Mutations in a minibinder against a Bacillota peptidoglycan recognition protein

The target was a peptidoglycan recognition protein family protein from Bacillota, or possibly one domain of it.

Target sequence: MLKQQLINSSKYDVKCPYEMNPEGICIHNTANDASAQNERDNVNREDNNAEVSFHIAIDDIESIQLIPFNRNTWHAGDGGSGQGNRRYISIEICYSKSGGDRLNKVEAMAARVAAKLLKDYGWGIDKVKAHRDFSNKNCPHRTDMNNLKQMIQSKLNG

Starting minibinder: DVEAGIKDFFNYNNLDLDLLRRLENGTGEHTEEQRRRFRKLLARARRAIAAAQAASRRSGGSSSSSSVRAAEAVLKAAHRDLANFLNKLVRQ

Predicted complex (target, then binder):
């Protein structure tokens, strides 16, 4: 279900410099149509030195964890000490520029991954947040968080 | 050409080409300060691409030419700064 392809450890000082004890999940839309593999590879590129990163990229065929959950990512726009950046596992939902049926499949995959994580950590649905919960950004812009949470809750109940 | 170079840059970085249009046109959610910074970085990238293409034409395409290597170093820095700015703008 969740495939590990961790970025090179040489990137950690830029992409995930702090230890983290996760407190929940933060949902994002990529707002592009790159695959999960392309998103992981972009974060891992030698020449990508931006302080932008995330733990998981999900598309319609796979889910890739690229950063360990015991390290932070730069995903929430809330700064170096922000609660989102420092305490939340970040999931990027791919194919979210074009949307449509492919995005629906990605969202179903994301619900399965999120439900598994909630079970693993002993969390309920209240621990699923959006980028906009941490900073002033319309993200996710296509994914309806209420619909996604209903799908996640259904998988928790089953 | 220079605009093809910009399009290649956006594709290489998983950046939506509609973002270029929105930042240039002033539509969407971005501040005037963000658009102003973008325009400066984009102009620098455009100049660097043009310079690299001109250097390549003069050297017959040789990548070992010192003038080509210098132009490519300038281009690399321009791309890095533009990519860092756009990644933060889009993702944060």
């Amino acid at each position: 279900m969740l495939k590990q392809q961790l970025i090179n450890s040489s990137k950690y000082d830029v992409k995930c410099p702090y230890e983290m004890n996760p407190e929940g999940i933060c949902i994002h839309n990529t707002a592009n149509d790159a695959s999960a593999q392309n998103e992981r590879d972009n974060v891992n590129r030698e020449d990508n030195n931006a302080e932008v990163s995330f733990h998981i990229a999900i598309d319609d065929i796979e889910s890739i964890q690229l950063i360990p959950f015991n390290r932070n990512t730069w995903h929430a726009g809330d700064g170096g000490s922000g609660q989102g950046n420092r305490r939340y596992i970040s999931i990027e939902i791919c194919y979210s520029k074009s949307g449509g049926d492919r995005l629906n499949k990605v969202e179903a995959m994301a619900a399965r991954v999120a439900a598994k994580l909630l079970k693993d950590y002993g969390w309920g649905i209240d621990k699923v947040k959006a980028h906009r919960d941490f900073s002033n950004k319309n993200c996710p812009h296509r994914t309806d968080m209420n619909n996604l949470k209903q799908m996640i809750q259904s998988k928790l109940n089953g | 050409d220079v605009e093809a170079g910009i399009k290649d840059f956006f594709n290489y970085n998983n950046l939506d080409l509609d973002l270029l249009r929105r930042l240039e046109n002033g539509t969407g959610e971005h501040t005037e300060e963000q658009r102003r910074r973008f325009r400066k970085l984009l102009a620098r990238a455009r100049r660097a691409i043009a310079a690299a293409q001109a250097a390549s034409r003069r050297s017959g395409g040789s990548s070992s030419s010192s003038s080509v290597r210098a132009a490519e170093a300038v281009l690399k820095a321009a791309h890095r700064d533009l990519a860092n700015f756009l990644n933060k703008l889009v993702r944060q």

Every structure and outcome here reflects how a computational model saw the interface, and none was measured in a lab.

1. N14→L, in the loop after the binder's first helix, scored above the starting design. The asparagine had hydrogen-bonded to target E39 and the backbone of target N38, rested against target A34, and made a backbone hydrogen bond to target N32. Leucine gave up those bonds and lay against the target's A34, N38, E39 and N42, while binder Y12 lost its backbone hydrogen bond to target R45. Even polar side chains offer carbon surfaces for a leucine to cover, and that packing was probably worth more here than hydrogen bonds that compete with water. This variant became the template for further mutations.

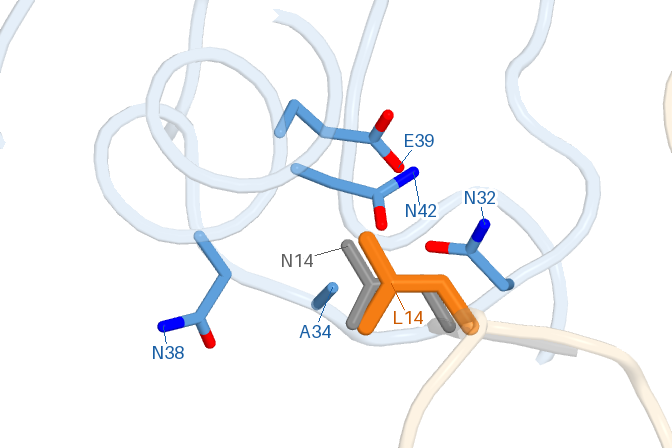
N14→L beside target N32, A34, N38, E39 and N42, with the old side chain in gray, the new one in orange and the target's residues in blue. The close-ups each come from a single predicted structure, whose polar contacts are dashed; a bond that most other predictions lack is treated as absent in the text.

2. With D16→A, the design scored far below the template. Binder D16, in the same loop, had leaned on target K97 and formed a salt bridge with it. Alanine has neither the charge nor the reach to do that, and the model could no longer place the binder with confidence. Binder D18 also paired with target K97 in the starting design, but it apparently could not cover for the missing carboxylate.

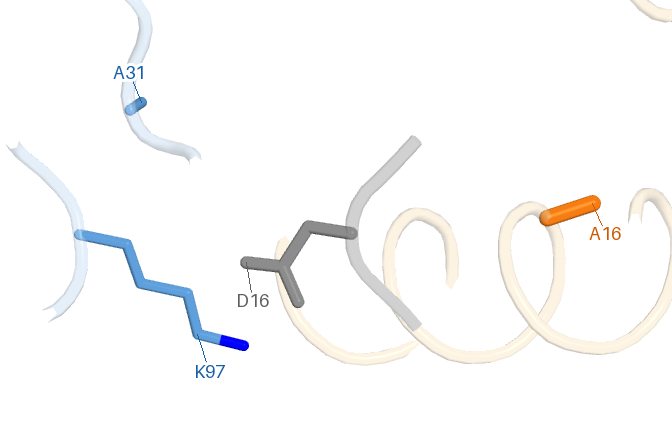
D16→A with target A31 and K97, the variant superimposed on the template's pose.

3. The pair N84→Y/Q92→N scored below the template. Binder N84, in the fourth helix, had touched target A50 and hydrogen-bonded to its backbone. The binder's C-terminal Q92 had bonded to the backbones of target E51 and W74 while sitting against target V52 and G77. The variant docked differently, with Y84 against target N48 and V52, and N92 bonded to the backbone of target N138. The shorter amide may have fallen short of its old partners, or the bulky ring may have shifted the binder, but the effects could not be separated.

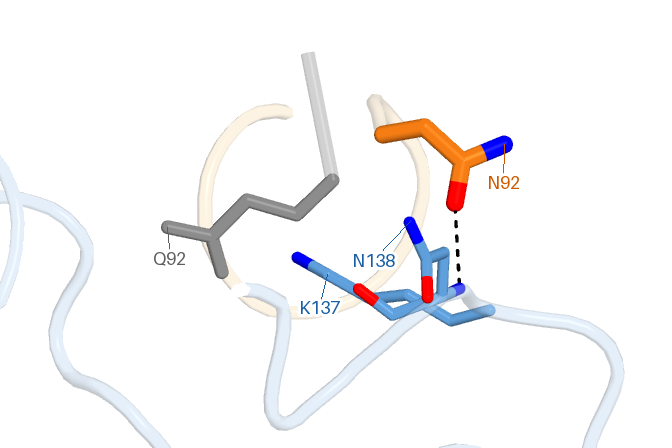
Q92→N with target K137 and N138, the earlier binder superimposed on the variant's pose.

4. A4→D/R22→E scored above the template. Neither binder position, in the first and second helices respectively, kept up any contact with the target before or after. Elsewhere, binder Q92 stopped touching target V52, so the contacts did not explain the gain. Both mutations made the binder more negative, which might have affected its own fold or its long-range electrostatics. They were carried forward together in the new template.

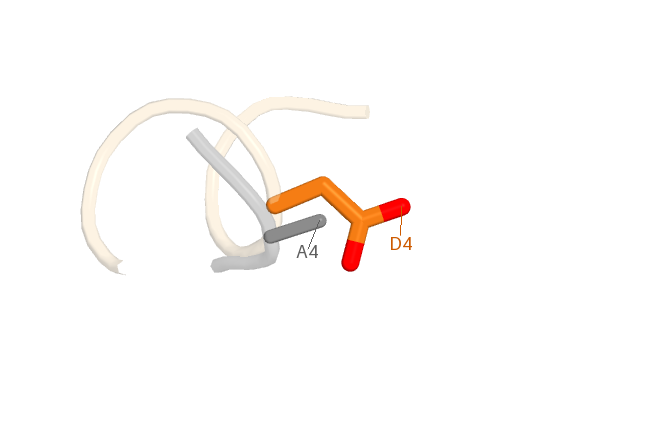
A4→D on the binder, with no target residue near enough to be drawn.

5. Combining L14→I/V90→F gave a variant that scored far below the template. Binder L14 had covered target A34, N38, E39 and N42, and binder V90, near the end of the fourth helix, had made a backbone hydrogen bond to target K137. No reliable binding mode emerged for the variant. Isoleucine branches closer to the backbone than leucine and may have fitted the patch poorly, while phenylalanine needs much more room than valine. Either could have been responsible.

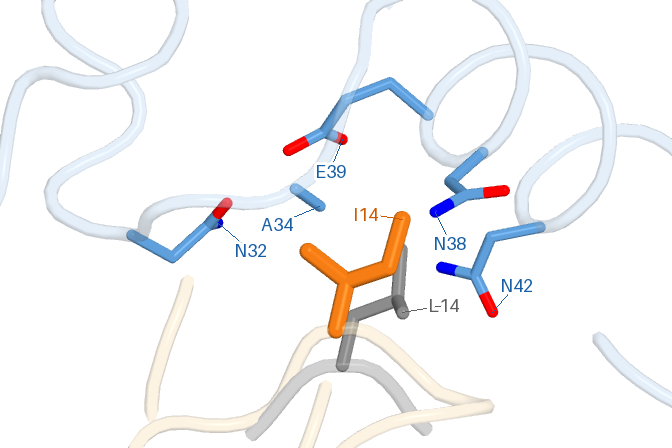
L14→I among target N32, A34, N38, E39 and N42.

6. The Y12→F/K88→A variant scored far below the template. In the template, Y12 on the binder's first helix lay against target R45 and D47 and hydrogen-bonded to both, and K88 on its fourth helix formed a salt bridge with target E51. Phenylalanine kept the ring but dropped the hydroxyl, and alanine removed the positive charge. The binder's placement became uncertain, plausibly through the loss of these polar interactions, although neither mutation was tested alone.

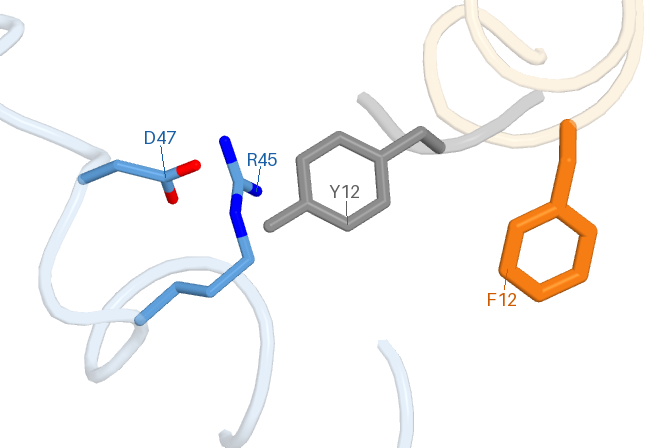
Y12→F next to target R45 and D47, with the variant overlaid on the template's pose.

7. Y12→E/L89→F also scored far below the template. Glutamate at binder position 12 could in principle have paired with target R45, but it removed the ring that lay on R45 and D47 and risked repulsion from the latter. Binder L89 had only grazed target K137, so a larger residue there may have mattered more to the binder's own packing. The prediction offered no dependable arrangement in which to check either idea.

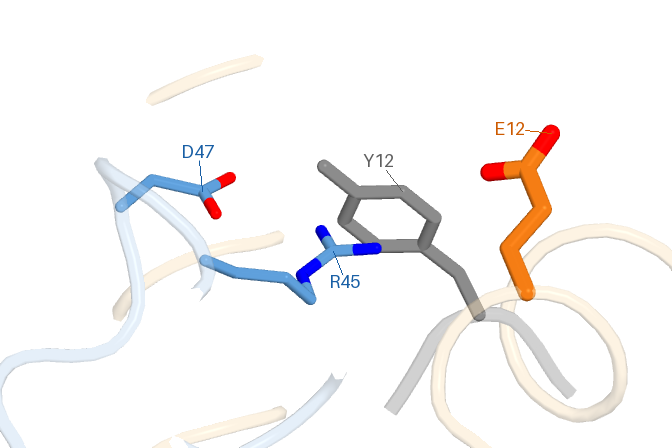
Y12→E with target R45 and D47.

8. Making V90→T/Q92→I produced a design that scored far below the template. The binder had no convincing position on the target afterwards. Isoleucine lacks the amide with which binder Q92 could bond to the backbones of target E51 and W74. Threonine is close to valine in shape and could still have offered the backbone bond to target K137, but it made binder position 90 more polar. The lost amide was an obvious suspect, though the pairing left that unproven.

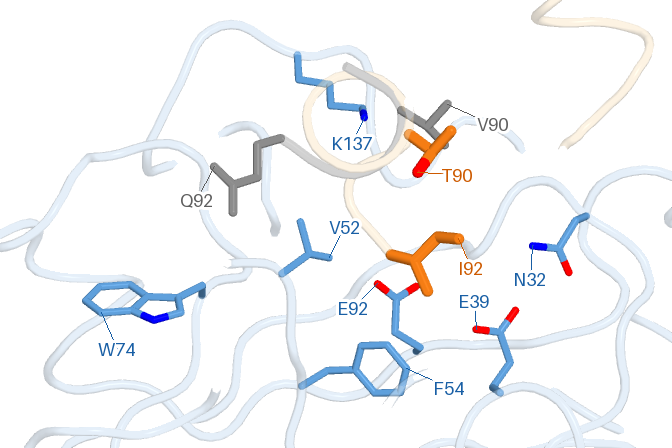
V90→T/Q92→I overlaid on the template's pose, with target residues including V52, F54, W74 and K137.

9. N13→S/Q92→L scored far below the template as well. Binder N13, in the first helix, had hydrogen-bonded to target R45, and serine may have been too short to do the same. Leucine at the binder's C-terminus kept roughly the bulk of glutamine, but its side chain could not bond to the target backbone at E51 and W74. The model did not settle on a trustworthy complex, which fitted a need for polar contacts at one or both positions.

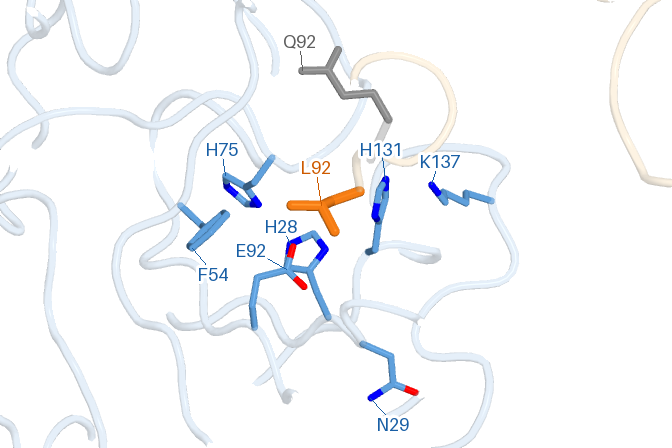
Q92→L superimposed on the template's pose, near target residues including H28, F54, H75 and H131.

10. On its own, V90→L scored far below the template. Binder V90 had met target K137 through a backbone hydrogen bond, which leucine could equally have made, yet the docking became unreliable. That contact therefore did not account for the result. Together with the phenylalanine and threonine variants, it suggested a position suited to a small, nonpolar side chain, although only leucine was tested in isolation.

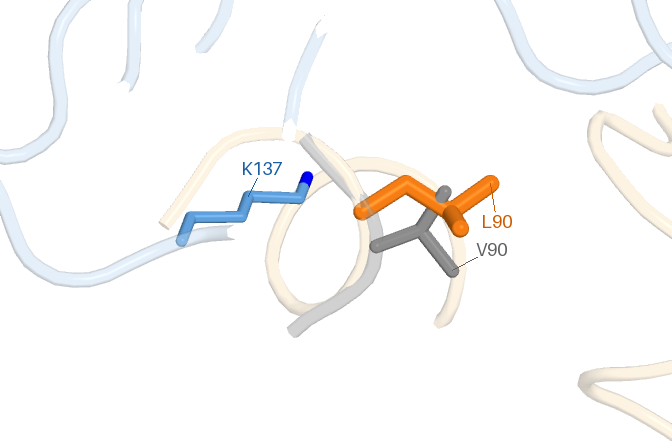
V90→L beside target K137.

11. N84→I/N87→F, about a turn apart on the binder's fourth helix, scored above the template. Both asparagines had touched target A50, and N84 had also hydrogen-bonded to its backbone. I84 gave up that bond and sat against target N49 and A50, while F87 spread across target N48, A50 and V52. Elsewhere, binder L14 lost its contact with target E39. Broader nonpolar coverage of the target loop carrying A50 and V52 probably outweighed these losses, but neither mutation could be credited alone. Both went into the template.

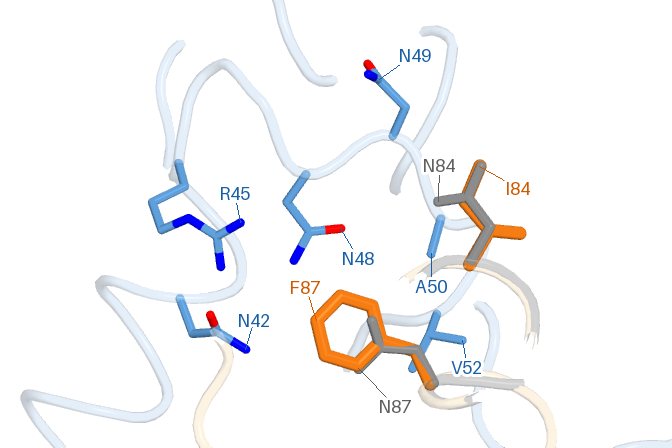
N84→I/N87→F with target N42, R45, N48, N49, A50 and V52.

12. With L14→F/Q92→F, the binder scored far below the new template. Binder L14 had been nestled against target A34, N38 and N42, where a rigid ring may have been too large. Phenylalanine at binder position 92 added bulk and could not reproduce glutamine's hydrogen bonds to the backbones of target E51 and W74. The resulting complex was too uncertain to show which ring caused the trouble.

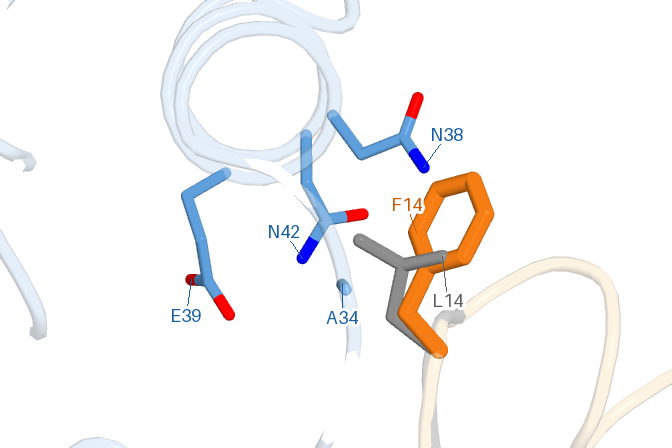
L14→F with target A34, N38, E39 and N42, the variant overlaid on the template's pose.

13. The single mutation L89→T scored far below the template. Binder L89 had made only glancing contact with target K137, so the interface contacts did not explain why the model lost confidence in the binder's position. Threonine is a poorer helix former than leucine and is less hydrophobic. It may have loosened the end of the fourth helix, which presented the binder's V90, R91 and Q92 to the target.

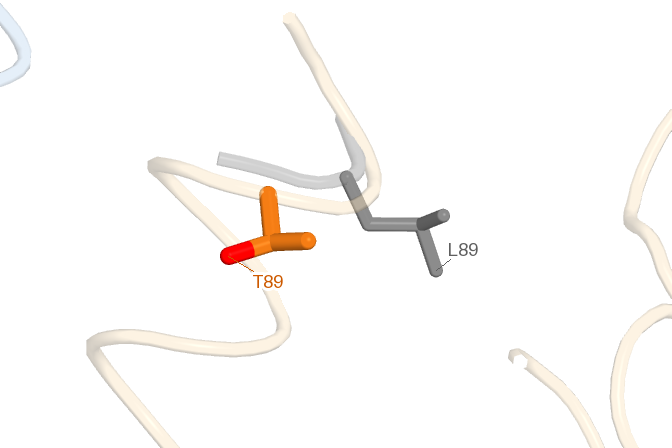
L89→T superimposed on the template's pose, with no target residue close enough to be drawn.

14. L14→F/R91→T scored far below the template. Binder R91 had formed salt bridges with the target's E39 and E92 and rested against target V52. A short, neutral threonine could not replace that charge pairing, and phenylalanine again displaced the leucine that had fitted against target A34, N38 and N42. No credible docking remained. Because both variants containing F14 had fared badly, the drop could not be pinned on the arginine alone.

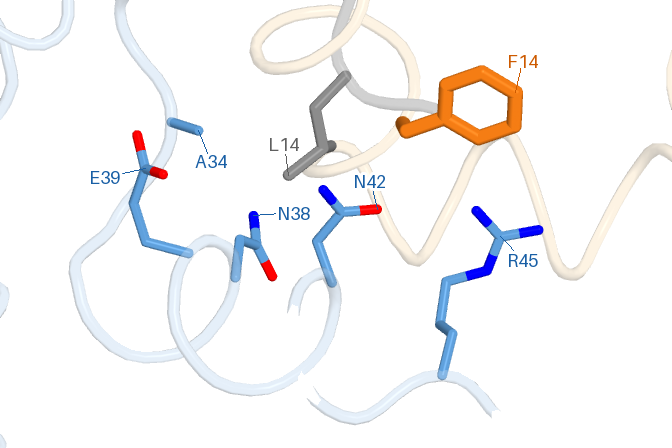
L14→F among target A34, N38, E39, N42 and R45.

15. The variant carrying F87→D/R91→E scored far below the template. Aspartate put a charge where the binder's ring had covered target N48, A50 and V52, and burying a carboxylate without a partner is costly. Glutamate at binder position 91 reversed the charge facing target E39 and E92, presumably turning attraction into repulsion. Either change might have been enough to leave the binder without a well-defined position.

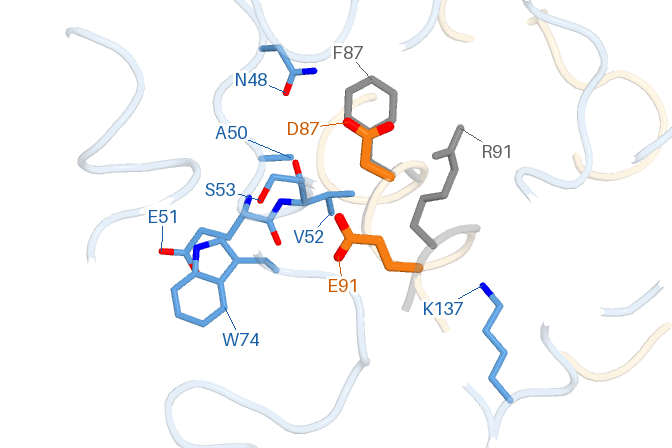
F87→D/R91→E overlaid on the template's pose, with target residues including N48, A50, E51 and V52.

16. F87→H, made alone, scored far below the template. Histidine kept a flat ring at the binder position that had covered target N48, A50 and V52, but it is smaller and much more polar, and the binder could not be docked reliably. Asparagine had been tolerated here in earlier templates, so polarity alone was an incomplete explanation. With I84 alongside, the interface may have come to depend on phenylalanine's nonpolar surface.

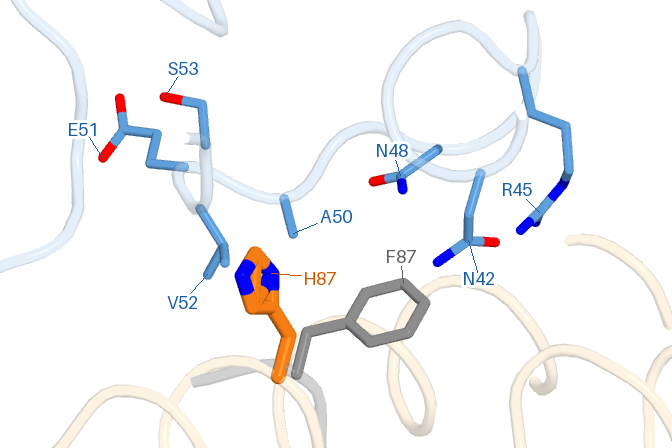
F87→H superimposed on the template's pose, near target residues including R45, N48, A50 and V52.

The best design overall was variant 11, which carried A4→D/N14→L/R22→E/N84→I/N87→F. It scored far above the starting design, and its interface was predicted with confidence.

Final sequence: DVEDGIKDFFNYNLLDLDLLRELENGTGEHTEEQRRRFRKLLARARRAIAAAQAASRRSGGSSSSSSVRAAEAVLKAAHRDLAIFLFKLVRQ

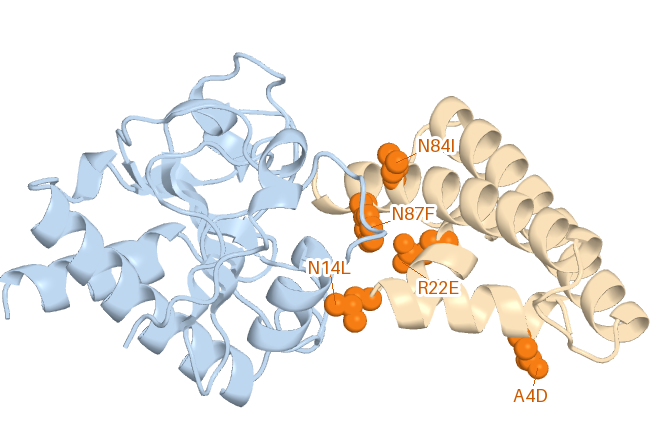
The whole final complex, with the target in pale blue, the binder in pale orange and the side chains that differ from the start as orange spheres.

For this target, the predictions favored well-fitted nonpolar side chains set among polar anchors. Leucine at binder position 14 suited the patch formed by target A34, N38 and N42, and the binder's I84 and F87 together suited the target loop from N48 to V52. Acidic residues at binder positions 4 and 22 were favored as a pair, though they lay outside the interface.

The favored design kept acidic D16 and D18 facing target K97, and a long, positive R91 facing target E39 and E92. It also kept Y12 against target R45 and D47, N13 bonded to target R45, the V90 backbone bonded to target K137, and Q92 reaching the target backbone at E51 and W74. The evidence was most direct for binder L14, D16, F87, L89 and V90, each examined by a single mutation. Binder Y12, N13, K88, R91 and Q92 were changed only in pairs, and D18 was never varied.

The predictions argued against removing the charge at binder position 16, replacing F87 with histidine, or disturbing L89 and V90, however little their side chains seemed to touch the target. Less directly, they disfavored isoleucine or phenylalanine at 14, losing the tyrosine at 12, a neutral or acidic residue at 91, and a shorter or nonpolar side chain at 92.